# A nanobody against a Sulfurimonas copper-binding protein

The surface this nanobody covers is made of strands, loops and a bit of helix, where methionines, prolines and aromatic rings lie among charged and polar groups. It belongs to a copper-binding protein from an unclassified Sulfurimonas, possibly just one domain of it.

Target sequence: MAATGTVKSIAANHESLRIFHDPIPSLKWPAMNMEFIVKDHNLTHTLEVGDKVKFEFIPGESGNMIVKIGK

Starting nanobody: QVQLVESGGGSVQAGGSLRLSCAASGSDFSLPVMGWYRQAPGKQRELVAAISIIDYTEYADFVKGRFTISRDNAKNTVYLQMNSLKPEDTAVYYCKAIGYGLTPDAERYDYWGQGTQVTVSS

Modelled complex:
């Protein structure tokens, strides 16, 4: 699923981040502050709090997993 | 709030098939993930299969291609087609759904059905 938003926090171990994502109409989600899971730490090592990002994620049993993210 | 109603459980001989259904009703949540868990007597509840709203699937290793999860997003319904059933599959099967509150700080909510019995006799 494709989305955009602003990075609000990055976990110290880079295993998760919080994004204030813009609305996602296909899920009927308004703009929300949400946790996303990161399995590939190379995706986030250049990100900083406050960055505007474009990203893709997969909803899953263990949470919403980032598969692609960039400025 | 979301209510989950399972159906399709019952008794079958080993090698047989069953199809479980779970319909979600309630408020206007999207349900990004729906799935099935099971619990046999004296065992912990365990994941069987999950499916996302974009049809991404997860299966437990013990499924080994015998079960297929699917969903109808228009009906908020998840299905589990169970083939080649074994006595070890005997358990209560629980429907699960994951939703998120539509507030600025989203919170995850897990919803569970009451369970449907599956019994596989040799």
């Amino acid at each position: 699923m494709a989305a955009t938003g602003t990075v609000k926090s990055i976990a110290a171990n880079h295993e998760s981040l919080r994004i204030f994502h813009d609305p996602i109409p296909s899920l009927k989600w308004p703009a929300m502050n949400m946790e996303f899971i990161v399995k590939d730490h190379n995706l986030t090592h250049t990100l900083e709090v406050g960055d505007k990002v474009k990203f893709e994620f997969i909803p899953g049993e263990s949470g919403n997993m980032i598969v692609k993210i960039g400025k | 709030q979301v209510q989950l109603v399972e159906s399709g459980g019952g008794s079958v001989q080993a090698g047989g098939s069953l199809r479980l259904s779970c319909a979600a009703s309630g408020s206007d949540f999207s349900l990004p993930v729906m799935g099935w868990y099971r619990q046999a007597p004296g065992k912990q509840r365990e994941l069987v299969a999950a499916i996302s709203i974009i049809d991404y699937t997860e299966y437990a290793d013990f499924v080994k291609g015998r079960f297929t999860i699917s969903r109808d997003n228009a009906k908020n319904t998840v299905y589990l087609q169970m083939n080649s059933l074994k006595p070890e599959d005997t358990a209560v099967y629980y429907c699960k759904a994951i939703g998120y509150g539509l507030t600025p700080d989203a919170e995850r909510y897990d919803y569970w059905g009451q369970g449907t019995q599956v019994t596989v006799s040799s």

All structures and outcomes here are predicted by a model, and none has been checked by experiment. Numbering runs sequentially along each chain, without an antibody scheme. Target residues are identified as such, and all others are the binder's.

Initially, the binder's CDR1 loop meets target Leu27, Trp29 and Pro59, and CDR2 lies against target Ile58 and Pro59. CDR3 runs along target Met32, Asn33 and Met34, while framework Tyr37 and several loop residues surround target Glu61.

## Trial 1: Ser30→Tyr, Tyr100→Gln, Gly101→Glu

What happens when CDR1 gains a ring and CDR3 gives one up?

Prediction: The variant scores far below the starting design. Tyr30 rests against target Trp29 but lacks serine's hydrogen bonds to that residue and the target Leu27 backbone. Tyr100 covered target Trp29 and Met34 and hydrogen-bonded to target Asn64, whereas glutamine only grazes the last two. Glu101 adds charge with little contact.

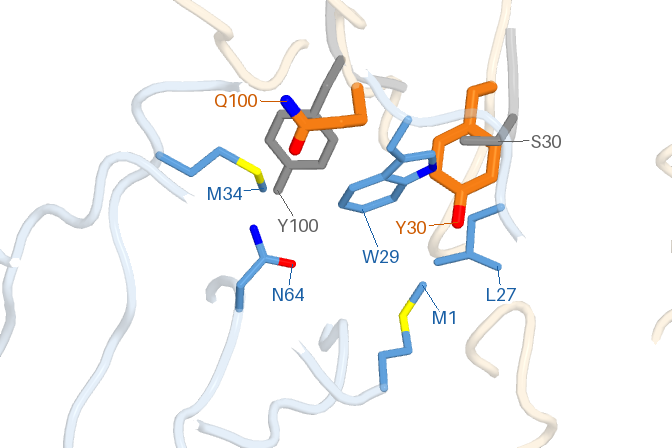
Tyr100→Gln and Ser30→Tyr near target Leu27, Trp29, Met34 and Asn64, with old side chains gray, new ones orange and target residues blue. In every panel, a dashed line is a polar contact in that particular model; some don't hold up in repeat predictions, and the text doesn't count them.

## Trial 2: Val33→Ile, Ile54→Gln, Ala106→Ser

How does an extra carbon in CDR1 combine with more polar CDR2 and CDR3 loops?

Prediction: The calculation strongly disfavors it. Ile33 keeps valine's contacts, and Ser106 even adds target Met34. However, Gln54 retains target Met1 while losing target Pro59, which Ser52 also leaves. Poorer cover of that nonpolar ring may contribute.

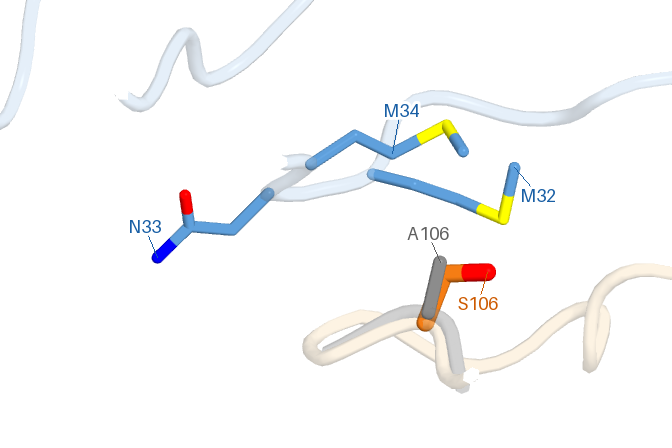
Ala106→Ser beside target Met32, Asn33 and Met34.

## Trial 3: Pro32→Phe, Val33→Thr, Leu102→Pro

What follows from replacing a proline in CDR1 and adding one to CDR3?

Prediction: Affinity is expected to fall sharply. Pro32 lay against target Trp29 and Pro59, and Leu102 against target Pro30 and Met32. Neither replacement holds a stable contact, and Thr33 only brushes the target. Binder Asp28 gains a salt bridge to target Lys28, apparently too little to offset the lost packing.

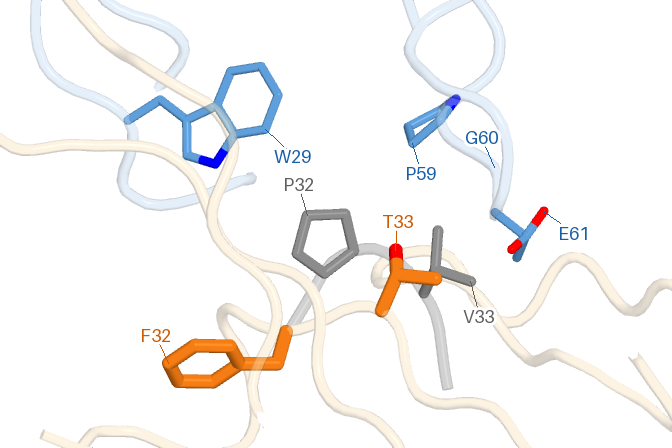
Val33→Thr and Pro32→Phe near target Trp29, Pro59, Gly60 and Glu61.

## Trial 4: Leu102→Val, Thr103→Asp, Arg108→Asn

How does a more negative CDR3 with shorter side chains fare?

Prediction: It scores far below the best design so far. The model cannot place it reliably, so its contacts are unknown. Asparagine cannot supply Arg108's salt bridge to target Glu61, and valine has less reach than leucine, but either explanation is an inference.

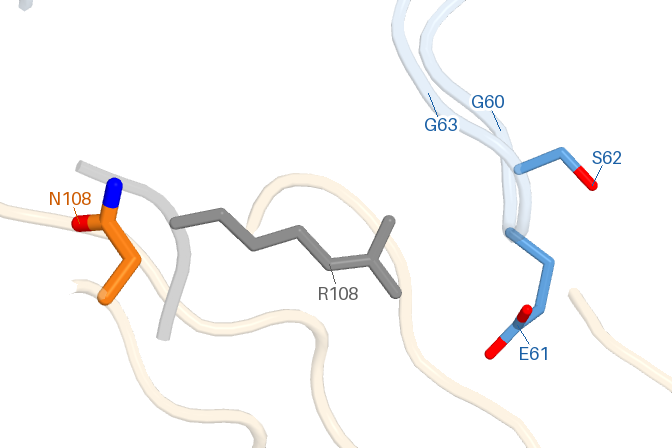
Arg108→Asn near target Gly60 through Gly63, with the variant laid onto the earlier design's pose.

## Trial 5: Pro32→Leu, Ile98→Thr, Pro104→Arg

What comes of exchanging prolines in CDR1 and CDR3 along with an isoleucine?

Prediction: Predicted affinity is much lower. Leu32 loses proline's contacts, and neighboring Val33 leaves target Pro59 and Gly60, suggesting that CDR1 shifts. The smaller Thr98 scarcely reaches target Glu61. Arg104 keeps the backbone hydrogen bond to target Asn33, which needs no particular side chain.

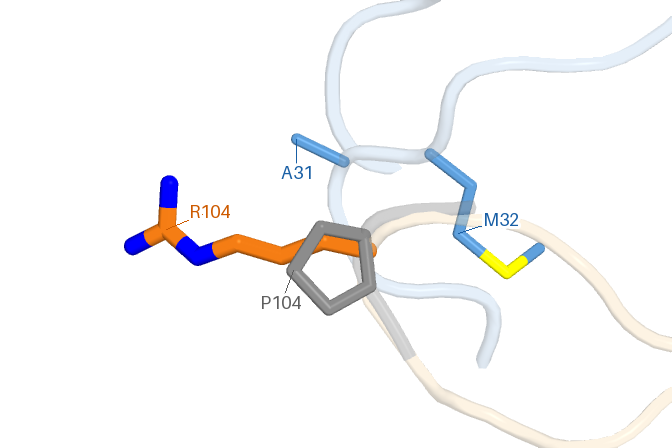
Pro104→Arg near target Ala31 and Met32.

## Trial 6: Gly99→Ala, Pro104→Leu

What do an added methyl and a leucine do in CDR3?

Prediction: The pair is expected to enhance affinity, and it becomes the best design so far. Leu104 keeps the backbone bond to target Asn33 and reaches target Phe20, a suitable nonpolar partner. Nearby, Asp105 gains a salt bridge to target Arg18, and Ala106 meets target Met34. Ala99, like glycine, makes no lasting contact, though it may steady the loop.

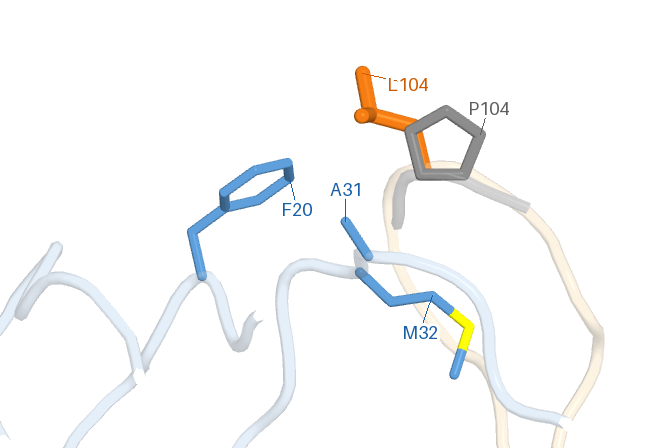
Pro104→Leu beside target Phe20, Ala31 and Met32.

## Trial 7: Glu58→Arg, Thr103→Ile

How does a charge reversal in CDR2 pair with a more hydrophobic CDR3?

Prediction: This pair is strongly disfavored by the calculation. Glu58 accepted a hydrogen bond from the target Glu61 backbone, a role arginine's side chain cannot fill. Arg58 merely skims target Ser62, and Ala50 leaves target Glu61. Ile103 loses threonine's faint contact with target Met32.

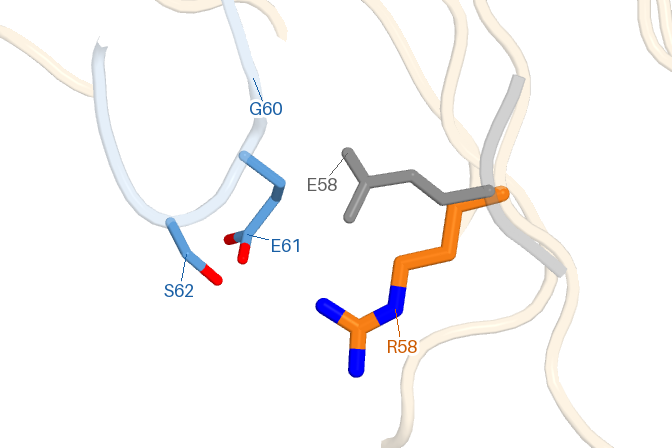
Glu58→Arg near target Gly60, Glu61 and Ser62.

## Trial 8: Tyr56→Gln, Thr103→Ile

What if Ile103 comes with a glutamine in CDR2 instead?

Prediction: The variant scores below the best design so far. Gln56 still touches target Ile58, but Ile54 no longer does, perhaps leaving that hydrophobic side chain less covered. Ile103 hardly engages target Met32. It is shared with the previous trial, yet neither isolates its effect.

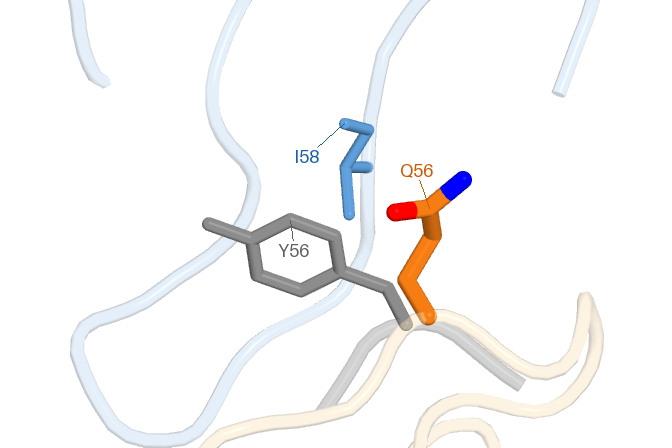
Tyr56→Gln beside target Ile58.

## Trial 9: Ser52→Phe, Ile54→Lys, Leu102→Tyr

What is the effect of aromatic rings and a lysine at these contacts?

Prediction: They are expected to reduce affinity greatly, and no dependable binding pose emerges. Ser52 sat against target Pro59, Ile54 against target Met1 and Ile58, and Leu102 against target Trp29, Pro30 and Met32. The rings may crowd these sites, while lysine brings charge to nonpolar neighbors.

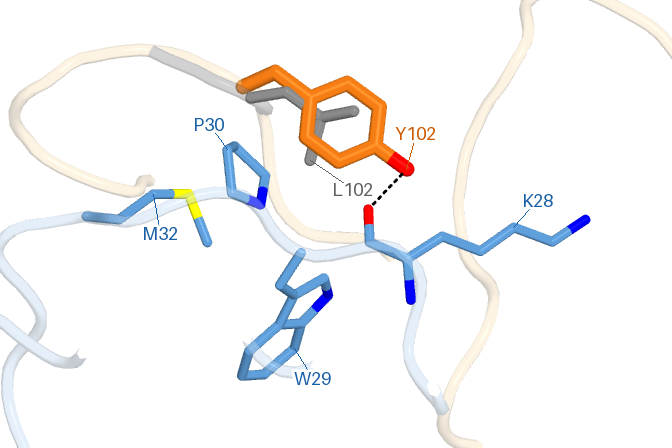
Leu102→Tyr near target Lys28, Trp29, Pro30 and Met32.

## Trial 10: Ser30→Thr, Tyr56→Thr, Leu102→Ile

How does the design respond to beta-branched side chains in each loop?

Prediction: Predicted affinity is higher, and these edits join the best design so far. Thr30 preserves serine's hydroxyl and its bond to the target Leu27 backbone. Thr56 still meets target Ile58, although Ile54 loses it. Ile102 keeps target Trp29 and Pro30 but leaves Met32. Branching may stiffen the loops, but the contacts do not explain the gain.

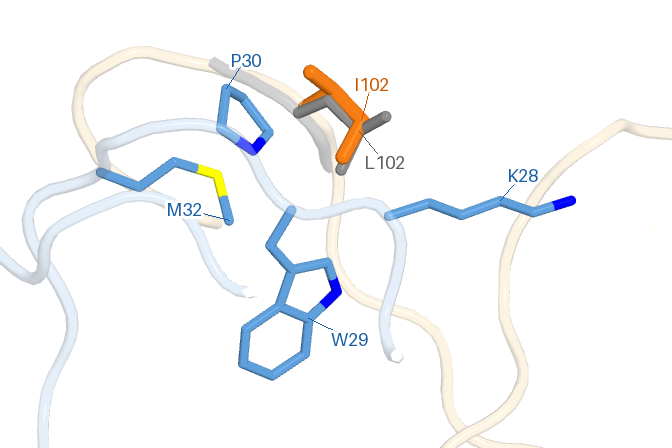
Leu102→Ile near target Lys28, Trp29, Pro30 and Met32.

## Trial 11: Ser52→Asn, Ala99→Gly

What results from an amide in CDR2 and a return to glycine in CDR3?

Prediction: The calculation disfavors the pair. Asn52 adds a hydrogen bond to the target Pro59 backbone, but Thr30 and Glu58 lose their bonds to the target backbone, and Ala50 leaves target Glu61. Gly99 has no steady contact and may loosen CDR3. A local gain can come with losses elsewhere.

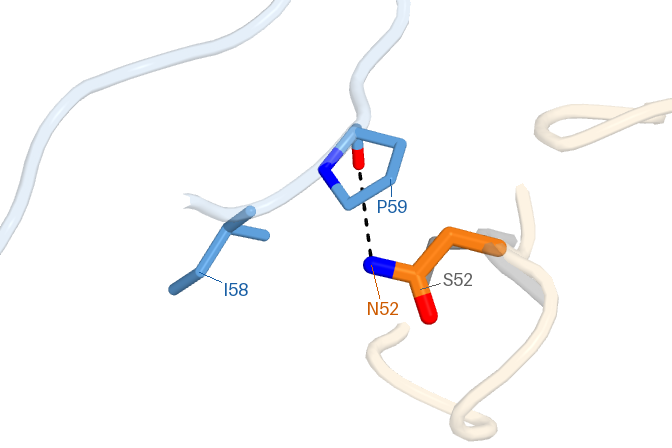
Ser52→Asn beside target Ile58 and Pro59.

## Trial 12: Pro32→Ala, Glu58→Asp, Thr103→Asp

How do an alanine and two aspartates perform?

Prediction: They score far below the best design so far. Ala32 loses target Pro59, and CDR1 seems to slide, with Leu31 replacing Thr30 against target Leu27. Asp58 keeps glutamate's charge but appears too short to reach the target Glu61 backbone. Asp103 remains marginal to the interface.

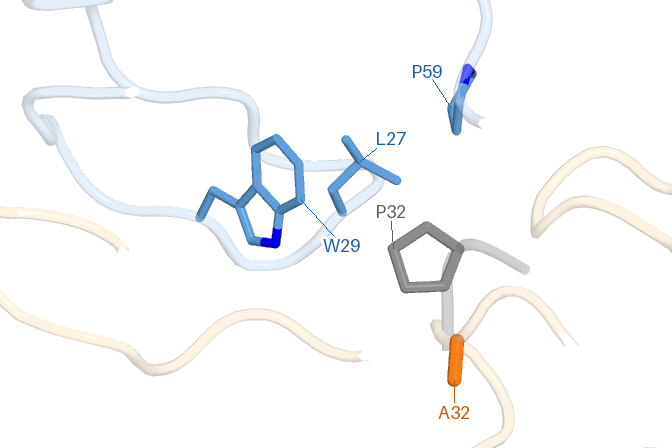
Pro32→Ala near target Leu27, Trp29 and Pro59.

## Trial 13: Ile98→Gln, Ile102→Leu, Leu104→Met

What do more flexible side chains bring to CDR3?

Prediction: These edits are expected to reduce affinity. Gln98 trades packing against target Glu61 for a hydrogen bond to the target Gly60 backbone. Leu102 swaps target Trp29 for Met32. Met104 retains leucine's contacts, but Asp105 loses its salt bridge to target Arg18. No single cause stands out.

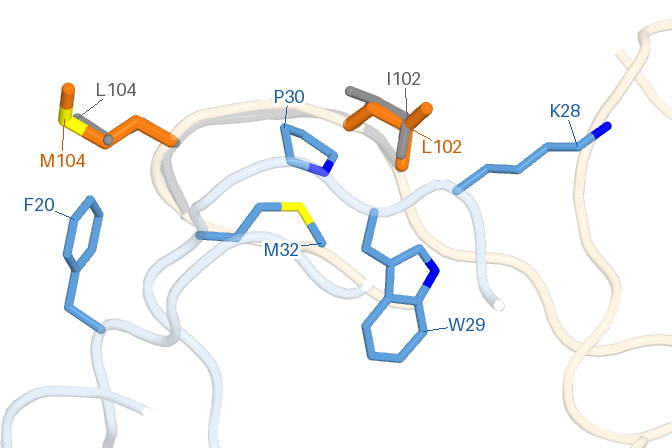
Ile102→Leu and Leu104→Met near target Phe20, Trp29, Pro30 and Met32.

## Trial 14: Thr56→Ile, Gly101→Ser, Ala106→Leu

What happens when small residues in CDR2 and CDR3 grow?

Prediction: The result is a much lower predicted affinity. Ile56 and Ser101 make much the same contacts as before, but Leu106 loses alanine's packing on target Met32 and its backbone bond to target Asn33. Leu104 and Asp105 also release target Asn33, suggesting that the extra bulk pushes this stretch off the strand.

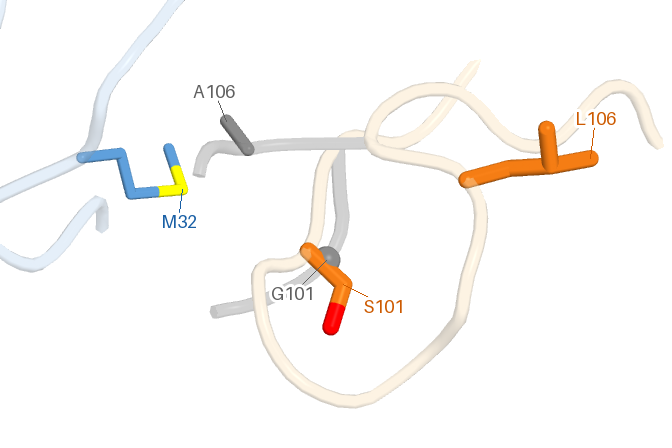
Ala106→Leu and Gly101→Ser near target Met32, with the old binder laid onto the new pose.

## Trial 15: Val33→Tyr, Tyr100→His, Ala106→Trp

How does a new set of aromatic rings fare?

Prediction: The calculation strongly disfavors it and finds no trustworthy pose. Tyrosine may be too large for Val33's place against target Pro59 and Gly60, and tryptophan for Ala106's against target Met32. Histidine offers less nonpolar surface than Tyr100 did for target Trp29 and Met34.

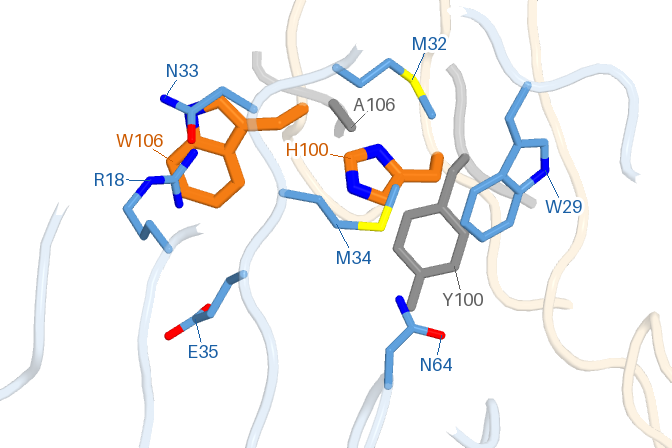
Tyr100→His and Ala106→Trp near target Trp29, Met32, Asn33, Met34 and Asn64.

## Trial 16: Ala50→Pro, Ile102→Leu, Leu104→Phe

What does a proline in CDR2 do alongside hydrophobic swaps in CDR3?

Prediction: Predicted affinity is essentially unchanged, and the edits are not kept. Pro50 lies against target Glu61 as alanine did, though Glu58 loses its hydrogen bond there. Leu102 again exchanges target Trp29 for Met32. Phe104 keeps target Phe20 and adds packing against target Asn33. Gains and losses may cancel.

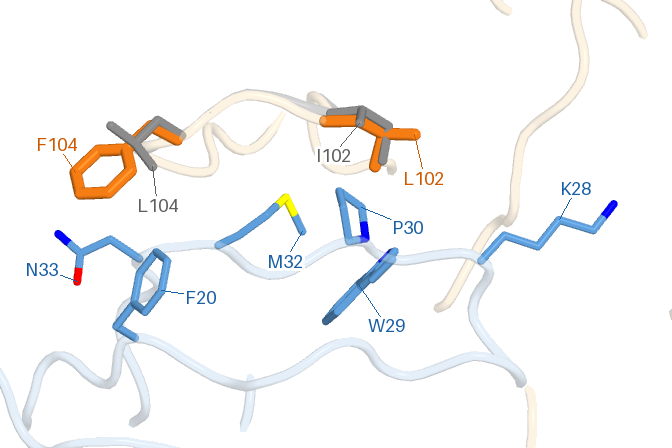
Ile102→Leu and Leu104→Phe near target Phe20, Trp29, Pro30, Met32 and Asn33.

## Trial 17: Leu104→Ile, Asp105→Ala, Arg108→Ala

What follows when CDR3 sheds charged groups and leucine becomes its isomer?

Prediction: A large drop in affinity is expected. Ala105 cannot form aspartate's salt bridge to target Arg18 or its hydrogen bond to target Asn33. Ala108 gives up arginine's salt bridge and hydrogen bond to target Glu61. Ile104 keeps its backbone bond but misses target Phe20, so polar and nonpolar contacts disappear together.

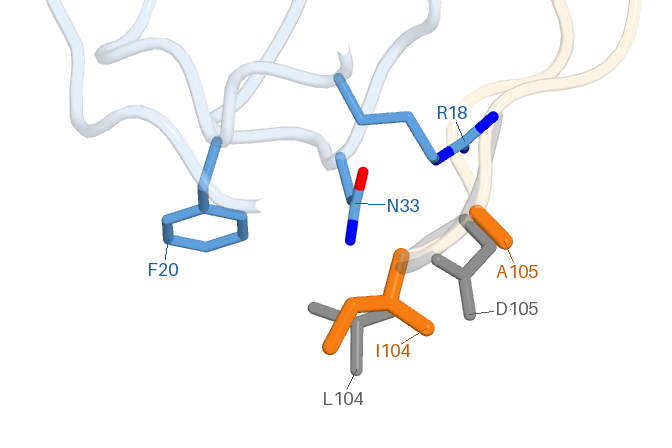
Leu104→Ile and Asp105→Ala near target Arg18, Phe20 and Asn33.

## Trial 18: Val33→Gln, Thr56→Tyr, Gly101→Thr

How does an amide in CDR1 combine with a restored tyrosine and a new threonine?

Prediction: The variant scores above the best design so far and replaces it. Gln33 leaves target Pro59, keeps Gly60 and hydrogen-bonds to target Glu61, whose carboxylate suits an amide donor. Tyr56 and Thr101 change little in their own contacts. Elsewhere, Thr30 moves from target Leu27 to Trp29, the Ala106 backbone bonds to target Arg18, and Glu58 loses its hydrogen bond. Gln33 plausibly helps, but its share is not isolated.

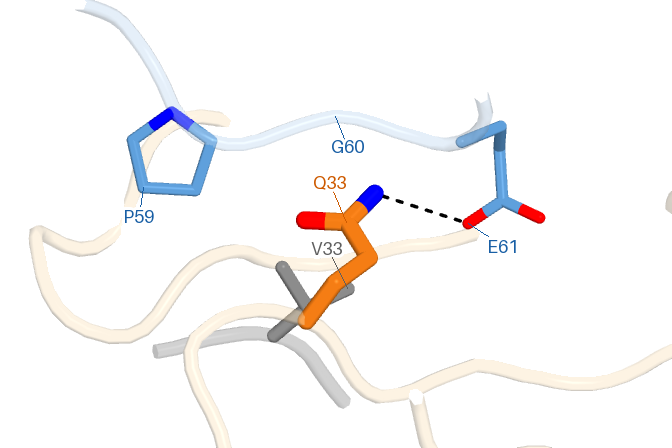
Val33→Gln beside target Pro59, Gly60 and Glu61.

## The resulting design

The best design overall comes from trial 18. It carries Ser30→Thr, Val33→Gln, Gly99→Ala, Gly101→Thr, Leu102→Ile and Pro104→Leu. Its predicted affinity is far above the start's, and its interface is modelled with confidence.

Final sequence: QVQLVESGGGSVQAGGSLRLSCAASGSDFTLPQMGWYRQAPGKQRELVAAISIIDYTEYADFVKGRFTISRDNAKNTVYLQMNSLKPEDTAVYYCKAIAYTITLDAERYDYWGQGTQVTVSS

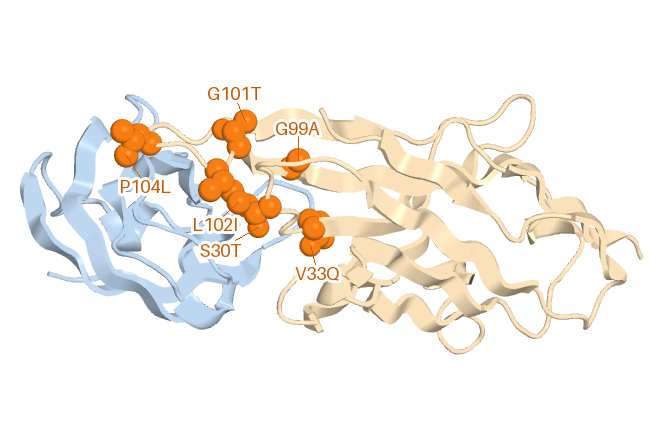
The whole final complex, with the target pale blue, the binder pale orange and side chains that differ from the start as orange spheres.

## What this target wants from a binder

Because edits always came in groups, preferences at single positions are inferences. The predictions favor surrounding target Glu61 with hydrogen-bond donors and positive charge, supplied by Gln33, Tyr37 and Lys96, with Ala50 and Ile98 packed alongside. Arg108 also appears worth keeping, though in the final model it bonds to the target Ser62 backbone.

Along target Asn33, they favor backbone pairing from positions 104 and 106, supported by Asp105 and a small Ala106. Leucine or phenylalanine at 104 can reach target Phe20, although that contact does not persist in the final model.

The target's nonpolar surface appears to suit Pro32 against its Trp29 and Pro59, Ile53 against its Leu27, and Ile54 against its Met1 and Pro59. Tyr100 covers target Met34, and isoleucine or leucine at 102 covers target Pro30 and Met32. Small hydroxyl side chains are favored at 30 and 52, while 56 accepts tyrosine or threonine against target Ile58.

The predictions weigh against combinations that replace Pro32 or Tyr100, enlarge Ala106, put polar side chains at 54 or 98, or strip the charges from Asp105 and Arg108.